User: The target is a conserved archaeal protein from Sulfolobaceae: MSGLRVERLKRRGLRFLDNAKDDLKNGYYDIAIFHVEQAVQLYTKAVIFELFGKEYTIHGIRGLLSYLTKLLEENGYKELSRRIVEFTKENRDTLLGIEEAYISSRYEDIDFGRYEAESSVQTAESLIKLLDEIVDNVKLGKA

The starting antibody Fv is: VH: QVQLVQSGAEVKKPGASVKVSCKAFGYISTKSYSHWVRQAPGQGLEWVGWISIQLGLTNYAQKFQGRVTMTRDTSISTAYMELSRLRSDDTAVYYCARDKENRNAMAIWGQGTMVTVSS VL: DIQMTQSPSSVSASVGDRVTIACRASESIIYWVNWYQQRPGKAPQLLIYAADSLHSGVPSRFSGSGSGTDFTLTINSLQPEDFATYYCQQDLIVPYTFGGGTKLEIK

Predicted structure:
């Protein structure tokens, strides 16, 4: 039952990412970044629940990633936590932009360019890949 | 170079309101937020809230919710903070500060506005 | 709210000394911490952002380190102009709370 819920959340996240890629192709850069935010938020929440049975209710990608690093360290996965820390540092400006696009999308059109949308999609793809690797390593290390 | 210039010192009685202005000179991204930070005499820094310059959206520390109002006038590059129902413990220097290039850190600060609340 | 605890509250040091100031967050903030310098009677000035990134124009004798909940500001080869109060601040979760400050006194 909980495994089916996790898979549903992950599929929704990936669908948002596909929507973001379509928006990027069509020049809807602000909408693309909004869909990126939704993709990453859902996927990260699904991973947190899958690994630790926890839910994080505060909206924000940086807060979600911080919470995941805390949980990984508390459960003895310090090297995996370090990988997330490095990811957030390497992608600092893009993550801030994704959060800004979410805040802005509820009110008015905000000018985001092609570069910002492309960087956001690439960052989302890299994060999802990293999250999948973390899940695999935690499950293998426990088994 | 970017500069923030604040309105002058104010002396108020308890129960009154004060409105502090913060005018920007030079270029700052429209995506920047104007933060407000206060410092009571001899005390540390306390974050009051922010206003999105582009959108006018606000976020206030819970302590100030219901007494603070932040606004902006983009035509004159000016942000405002109004604090109502003043108490003696609102006596402080009030700073405006802006983040730069979407870095979320307060890179640019105004000179501060002393607000004194006394009987 | 995330609490930021600085230590020590004050420190006296001589020109040329190495000084370290600590800041602890009540929750993990990864590296979302900034450091500010405030000289007497002046507005704060940004020194360090993202835990260890030096703000433009800040002398290289200043450095930051740490991640998670524990952070440090280090001043190598202390100069007379470094007499000031230093504040950490988290910028991850609103309200963007400051530490209580560390007053640095130069002998």
């Amino acid at each position: 039952m909980s495994g089916l819920r996790v898979e549903r959340l992950k599929r929704r996240g990936l669908r948002f990412l596909d929507n973001a890629k379509d928006d990027l192709k069509n020049g809807y850069y602000d909408i693309a970044i909004f869909h990126v935010e939704q993709a990453v938020q859902l996927y990260t929440k699904a991973v947190i629940f899958e690994l630790f049975g926890k839910e994080y209710t505060i909206h924000g990608i940086r807060g979600l990633l911080s919470y995941l690093t805390k949980l990984l360290e508390e459960n003895g996965y310090k090297e995996l936590s370090r990988r997330i820390v490095e990811f957030t540092k390497e992608n600092r400006d893009t993550l801030l932009g994704i959060e800004e696009a979410y805040i802005s999308s509820r009110y008015e059109d905000i000018d985001f360019g092609r570069y910002e949308a492309e960087s956001s999609v690439q960052t989302a793809e890299s994060l999802i890949k990293l999250l999948d690797e973390i899940v695999d390593n935690v499950k293998l290390g426990k088994a | 170079q970017v500069q923030l210039v604040q309105s002058g010192a104010e002396v108020k009685k308890p129960g009154a309101s004060v409105k502090v202005s913060c005018k920007a000179f030079g270029y700052i991204s429209t995506k920047s937020y104007s933060h407000w930070v206060r410092q009571a005499p001899g005390q540390g820094l306390e974050w009051v809230g922010w206003i999105s310059i582009q959108l006018g959206l606000t976020n206030y520390a819970q302590k100030f919710q219901g007494r603070v109002t932040m606004t902006r006038d983009t035509s004159i590059s000016t942000a405002y903070m109004e604090l109502s129902r003043l108490r003696s413990d609102d006596t402080a220097v009030y700073y405006c500060a802006r983040d730069k290039e979407n870095r979320n850190a307060m890179a640019i600060w105004g000179q501060g506005t002393m607000v004194t609340v006394s009987s | 709210d995330i609490q930021m605890t600085q230590s020590p509250s004050s420190v006296s040091a001589s020109v040329g000394d190495r000084v370290t100031i600590a800041c602890r967050a009540s929750e993990s903030i990864i590296y979302w911490v900034n450091w500010y310098q405030q000289r007497p009677g002046k507005a704060p000035q940004l020194l360090i952002y993202a835990a260890d990134s030096l703000h433009s124009g800040v002398p290289s004798r200043f450095s930051g380190s740490g991640s998670g909940t524990d952070f440090t500001l280090t001043i190598n080869s202390l100069q007379p102009e470094d007499f000031a109060t230093y504040y950490c601040q988290q910028d991850l979760i609103v309200p963007y709370t400051f530490g209580g400050g560390t007053k640095l006194e130069i002998k």

Where do they meet?

Advisor: The light chain lies against target helices bearing R62, S66, K89 and R92, while the heavy chain reaches E100, S104 and the loop around I110. Binder residues carry H: or L:, target residues have no prefix, and numbering is sequential along each chain. All structures and binding outcomes here are computed, not measured.

User: H:R103 hydrogen-bonds to R92 through its backbone. Can H:R103->N out-bind the starting baseline?

Advisor: No, it is predicted to fall short. No reliable pose emerges, but asparagine keeps the backbone, so arginine's length or charge may matter.

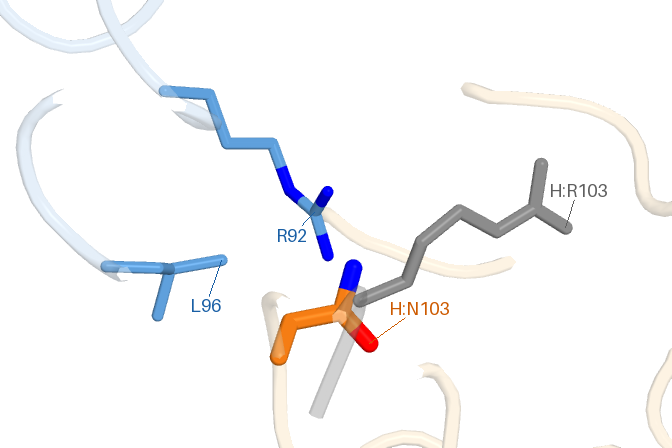
H:R103->N is overlaid on the baseline pose near R92 and L96, with the old side chain gray, the new one orange and target residues blue. Throughout, dashed lines are the polar contacts of just the one model drawn; the description keeps to bonds found in a majority of the models.

User: What is the expected outcome of H:R103->W, at that same R92 contact?

Advisor: Probably diminished binding. Its placement is uncertain; a rigid, neutral ring may substitute poorly for a flexible cation.

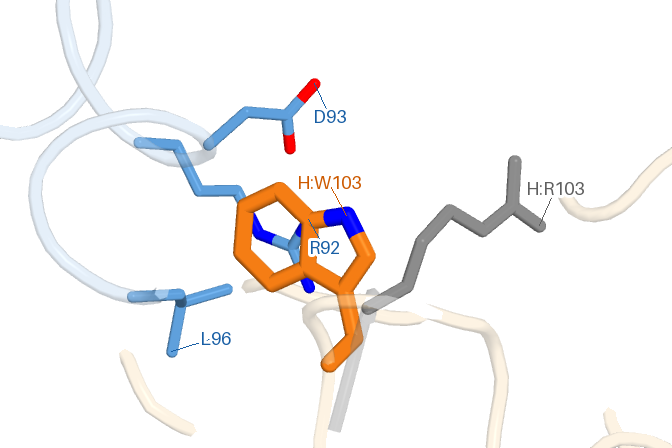
H:R103->W is overlaid on the baseline pose beside R92, D93 and L96.

User: H:Y33 grazes I103. Where does H:Y33->F/H:R103->Y, which also alters the residue bonded to R92, stand?

Advisor: Behind the baseline in predicted binding, with no dependable pose. Losing arginine could suffice, but the two effects cannot be separated.

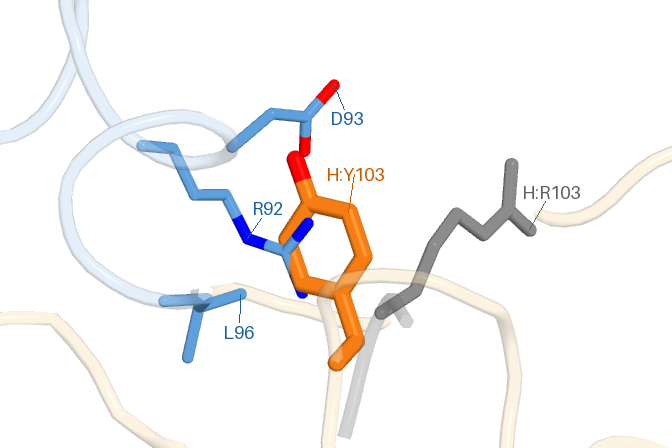
H:R103->Y is overlaid on the baseline pose beside R92, D93 and L96.

User: H:N104 only brushes R62, R92 and L96. Can H:N104->L beat the baseline?

Advisor: Yes, the prediction says it can, and this candidate becomes the baseline. Leucine packs against L96, and L:Y31 gains a hydrogen bond to T88. Covering a nonpolar patch plausibly outweighs two losses: the H:N102 hydrogen bond to E100 and the L:D91 salt bridge with R62.

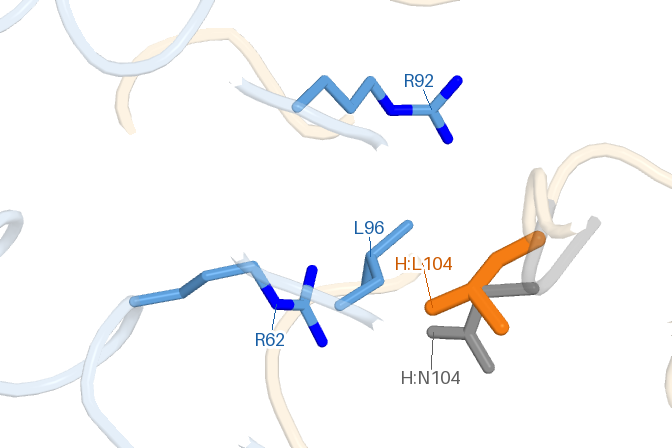
H:N104->L is shown with R62, R92 and L96.

User: H:L55 rests against E100 and S104, and H:L104 against L96. What should I expect from H:L55->Q/H:L104->W?

Advisor: Probably weaker binding. The model finds no convincing arrangement. Glutamine may weaken nonpolar packing, or tryptophan may crowd L96.

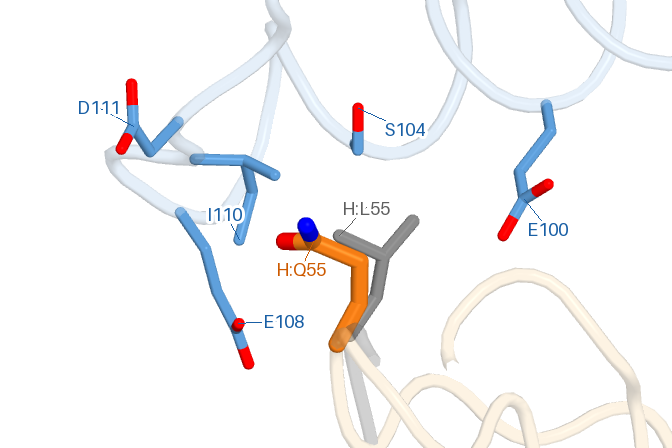
H:L55->Q is overlaid on the baseline pose among E100, S104, E108, I110 and D111.

User: H:R103 now sits at the fringe of R92, D93 and L96. Where does H:R103->K place?

Advisor: Level in predicted binding, so the baseline keeps arginine. Lysine makes a backbone hydrogen bond to R92 and both packs and forms a salt bridge with D93, while L:D91 regains its bridge to R62. These bring no net gain, but suggest that either long cation suits the position.

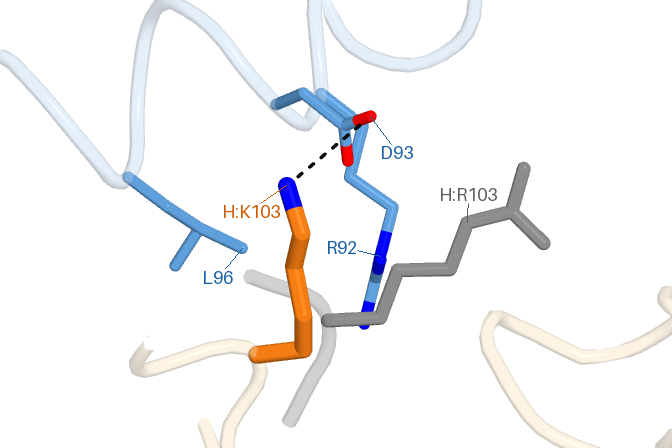
H:R103->K is shown with R92, D93 and L96.

User: L:Y96 makes only glancing contact with R62. Can L:Y96->L bind better than the baseline?

Advisor: No, it is predicted to fall far short, and has no trustworthy pose. So small a contact does not explain this; the ring may support the neighboring loops.

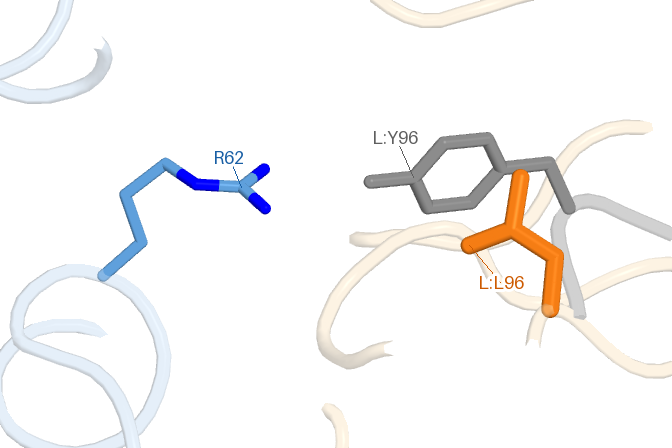
L:Y96->L is shown with R62.

User: What is expected of H:R103->D, where arginine skims R92, D93 and L96?

Advisor: Probably much weaker binding. The geometry is unresolved, but repulsion from D93 would fit the series: positive side chains hold level, neutral ones lose, and the negative one loses heavily.

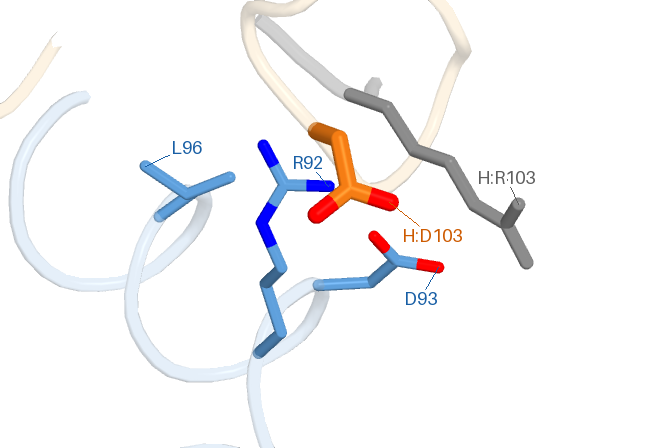
H:R103->D is overlaid on the baseline pose beside R92, D93 and L96.

User: H:L57 lies against I103 and S104, while L:L92 meets R62 through packing and a backbone hydrogen bond. Where does H:L57->M/L:L92->H stand?

Advisor: Far behind the baseline, by prediction. Without a credible pose, neither edit can be singled out, though polar histidine may cover R62's aliphatic stem less well than leucine.

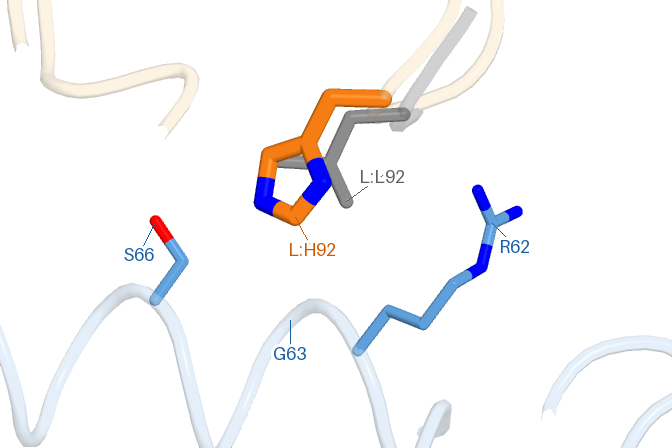
L:L92->H is shown with R62, G63 and S66.

User: Can H:L57->K, replacing that leucine against I103 and S104, out-bind the baseline?

Advisor: No, its computed binding is weaker. Lysine still touches S104 but loses I103, suggesting that a branched hydrocarbon fits this surface better than a charged chain.

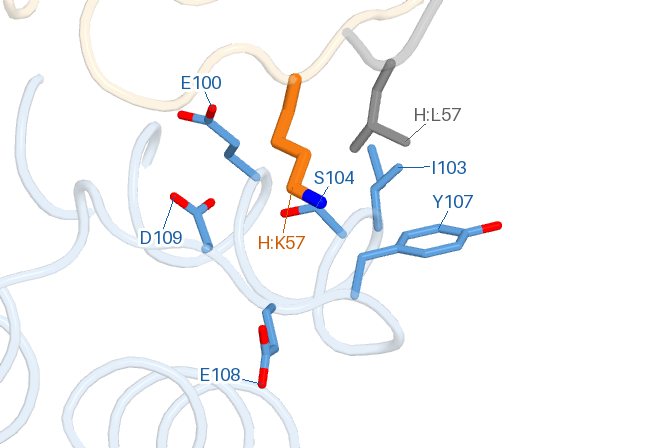
H:L57->K is shown with nearby residues including I103, S104 and Y107.

User: L:I30 contacts S66 and V85. What is the likely result of L:I30->M?

Advisor: Greatly improved binding is predicted, making this candidate the baseline. Methionine keeps both contacts and adds L65, T69 and T88. Its longer, flexible chain seems to reach farther between the two helices.

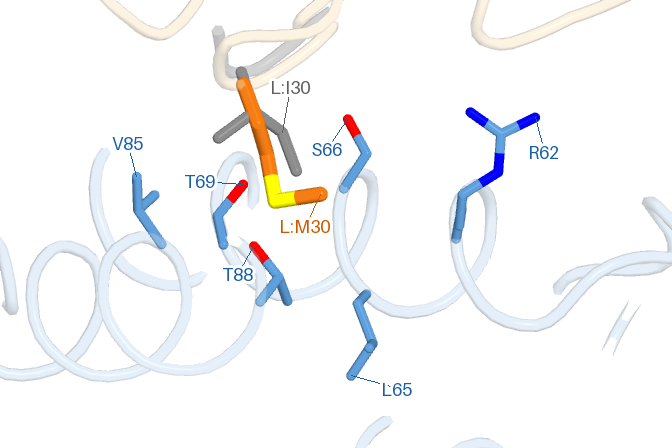
L:I30->M is shown with R62, L65, S66, T69, V85 and T88.

User: L:L92 sits against R62 and G63, with its backbone bonded to R62. How does L:L92->F compare?

Advisor: Far behind in modelled binding. Phenylalanine retains those contacts and adds S66, but L:M30 loses L65. The ring may disturb methionine's fit, so an extra contact need not help.

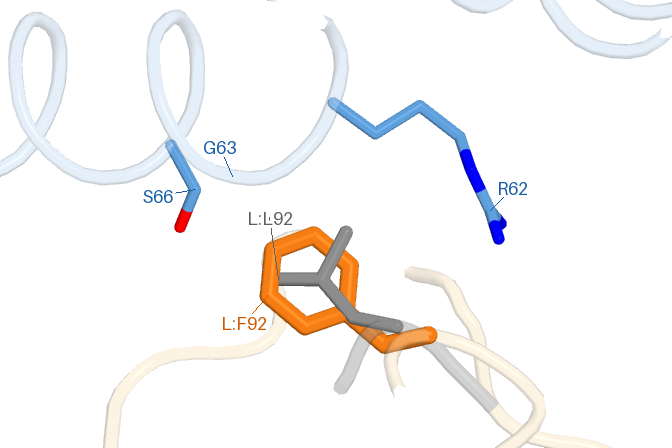
L:L92->F is shown with R62, G63 and S66.

User: H:K31 touches E100 and forms a salt bridge with E116. L:Y31 lies against T88 and K89, hydrogen-bonding to both backbones and to T88's side chain. Can H:K31->R/L:Y31->F surpass the baseline?

Advisor: Yes, by a wide predicted margin, and both edits carry forward. Arginine bridges E100 and E116 and packs against I110 and F112. Phenylalanine stays against T88 and K89 without the hydrogen bonds. H:L55 also gains D109 and I110, and L:M30 gains I84. Arginine's broad charged tip plausibly suits the paired glutamates, but neither edit is assessed alone.

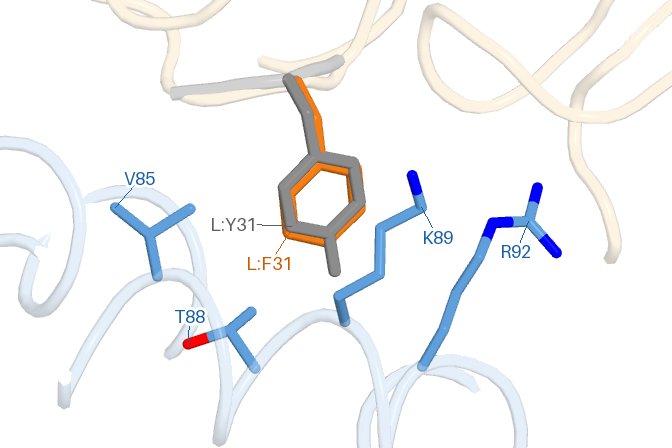
L:Y31->F is shown with V85, T88, K89 and R92.

User: L:I93 scarcely reaches Y56 and I58. What should L:I93->L do?

Advisor: Probably leave binding unchanged, so the baseline stays. Leucine is equally peripheral. Contacts of H:Q54 with D109, L:S28 with K70 and L:M30 with I84 disappear, suggesting that they contribute little.

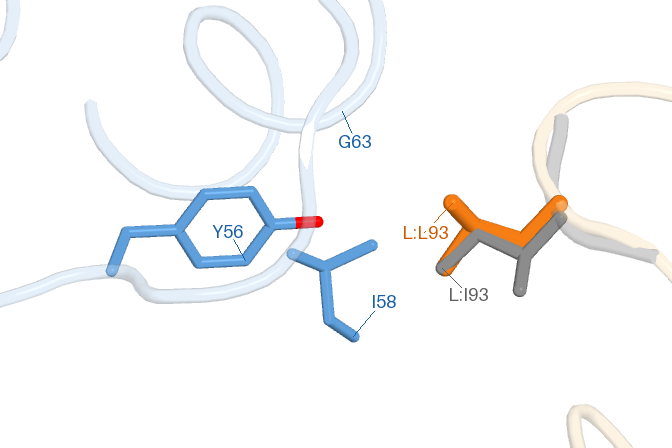
L:I93->L is shown with Y56, I58 and G63.

User: H:R31 pairs with E100 and E116 and leans on I110 and F112, while L:D91's backbone bonds to R62. Where does H:R31->L/L:D91->H land?

Advisor: Far behind the baseline in the predictions. Histidine preserves the backbone bond, but leucine keeps only I110. L:S53 gains a hydrogen bond to R92, while H:L55 loses D109, L:S28 loses K70 and L:Y49 loses R92. The missing salt bridges are a likely cause, though histidine may contribute.

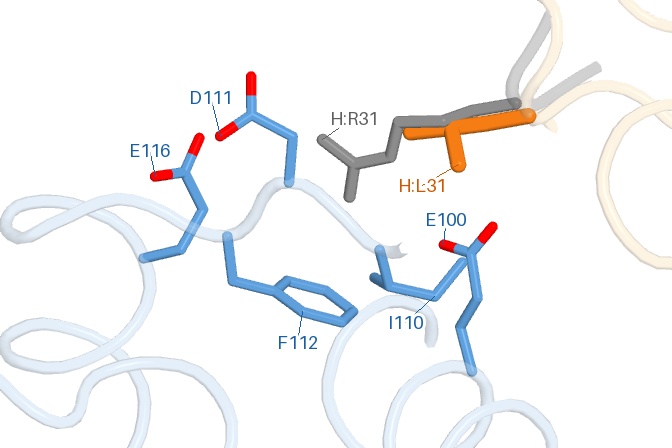
H:R31->L is shown with E100, I110, D111, F112 and E116.

User: Which candidate is best overall?

Advisor: The one carrying H:K31->R/H:N104->L/L:I30->M/L:Y31->F, which has a confidently modelled interface and is predicted to bind far better than the start: VH: QVQLVQSGAEVKKPGASVKVSCKAFGYISTRSYSHWVRQAPGQGLEWVGWISIQLGLTNYAQKFQGRVTMTRDTSISTAYMELSRLRSDDTAVYYCARDKENRLAMAIWGQGTMVTVSS VL: DIQMTQSPSSVSASVGDRVTIACRASESIMFWVNWYQQRPGKAPQLLIYAADSLHSGVPSRFSGSGSGTDFTLTINSLQPEDFATYYCQQDLIVPYTFGGGTKLEIK

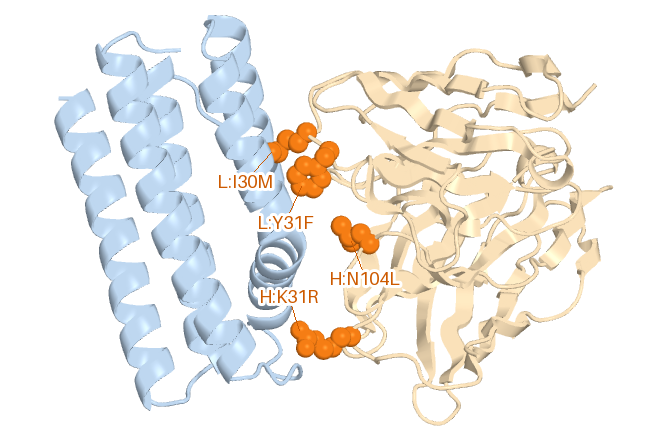
The whole complex shows the target in pale blue and the binder in pale orange, with side chains that differ from the start as orange spheres.

User: What does this target want from a binder?

Advisor: The predictions favor fitted nonpolar side chains along the helices: methionine at L:30 against L65, V85 and T88, and leucine at H:104 against L96. They also favor arginine at H:31, between E100 and E116, together with phenylalanine at L:31, against T88 and K89. At H:103, near D93, arginine or lysine serves. L:W32 against R62, R92 and L96, and L:D52 paired with K89, also carry the modelled interface, though neither is varied.

They disfavor neutral or acidic replacements at H:103, lysine at H:57, phenylalanine for L:L92, and leucine for L:Y96, however little that tyrosine touches the target.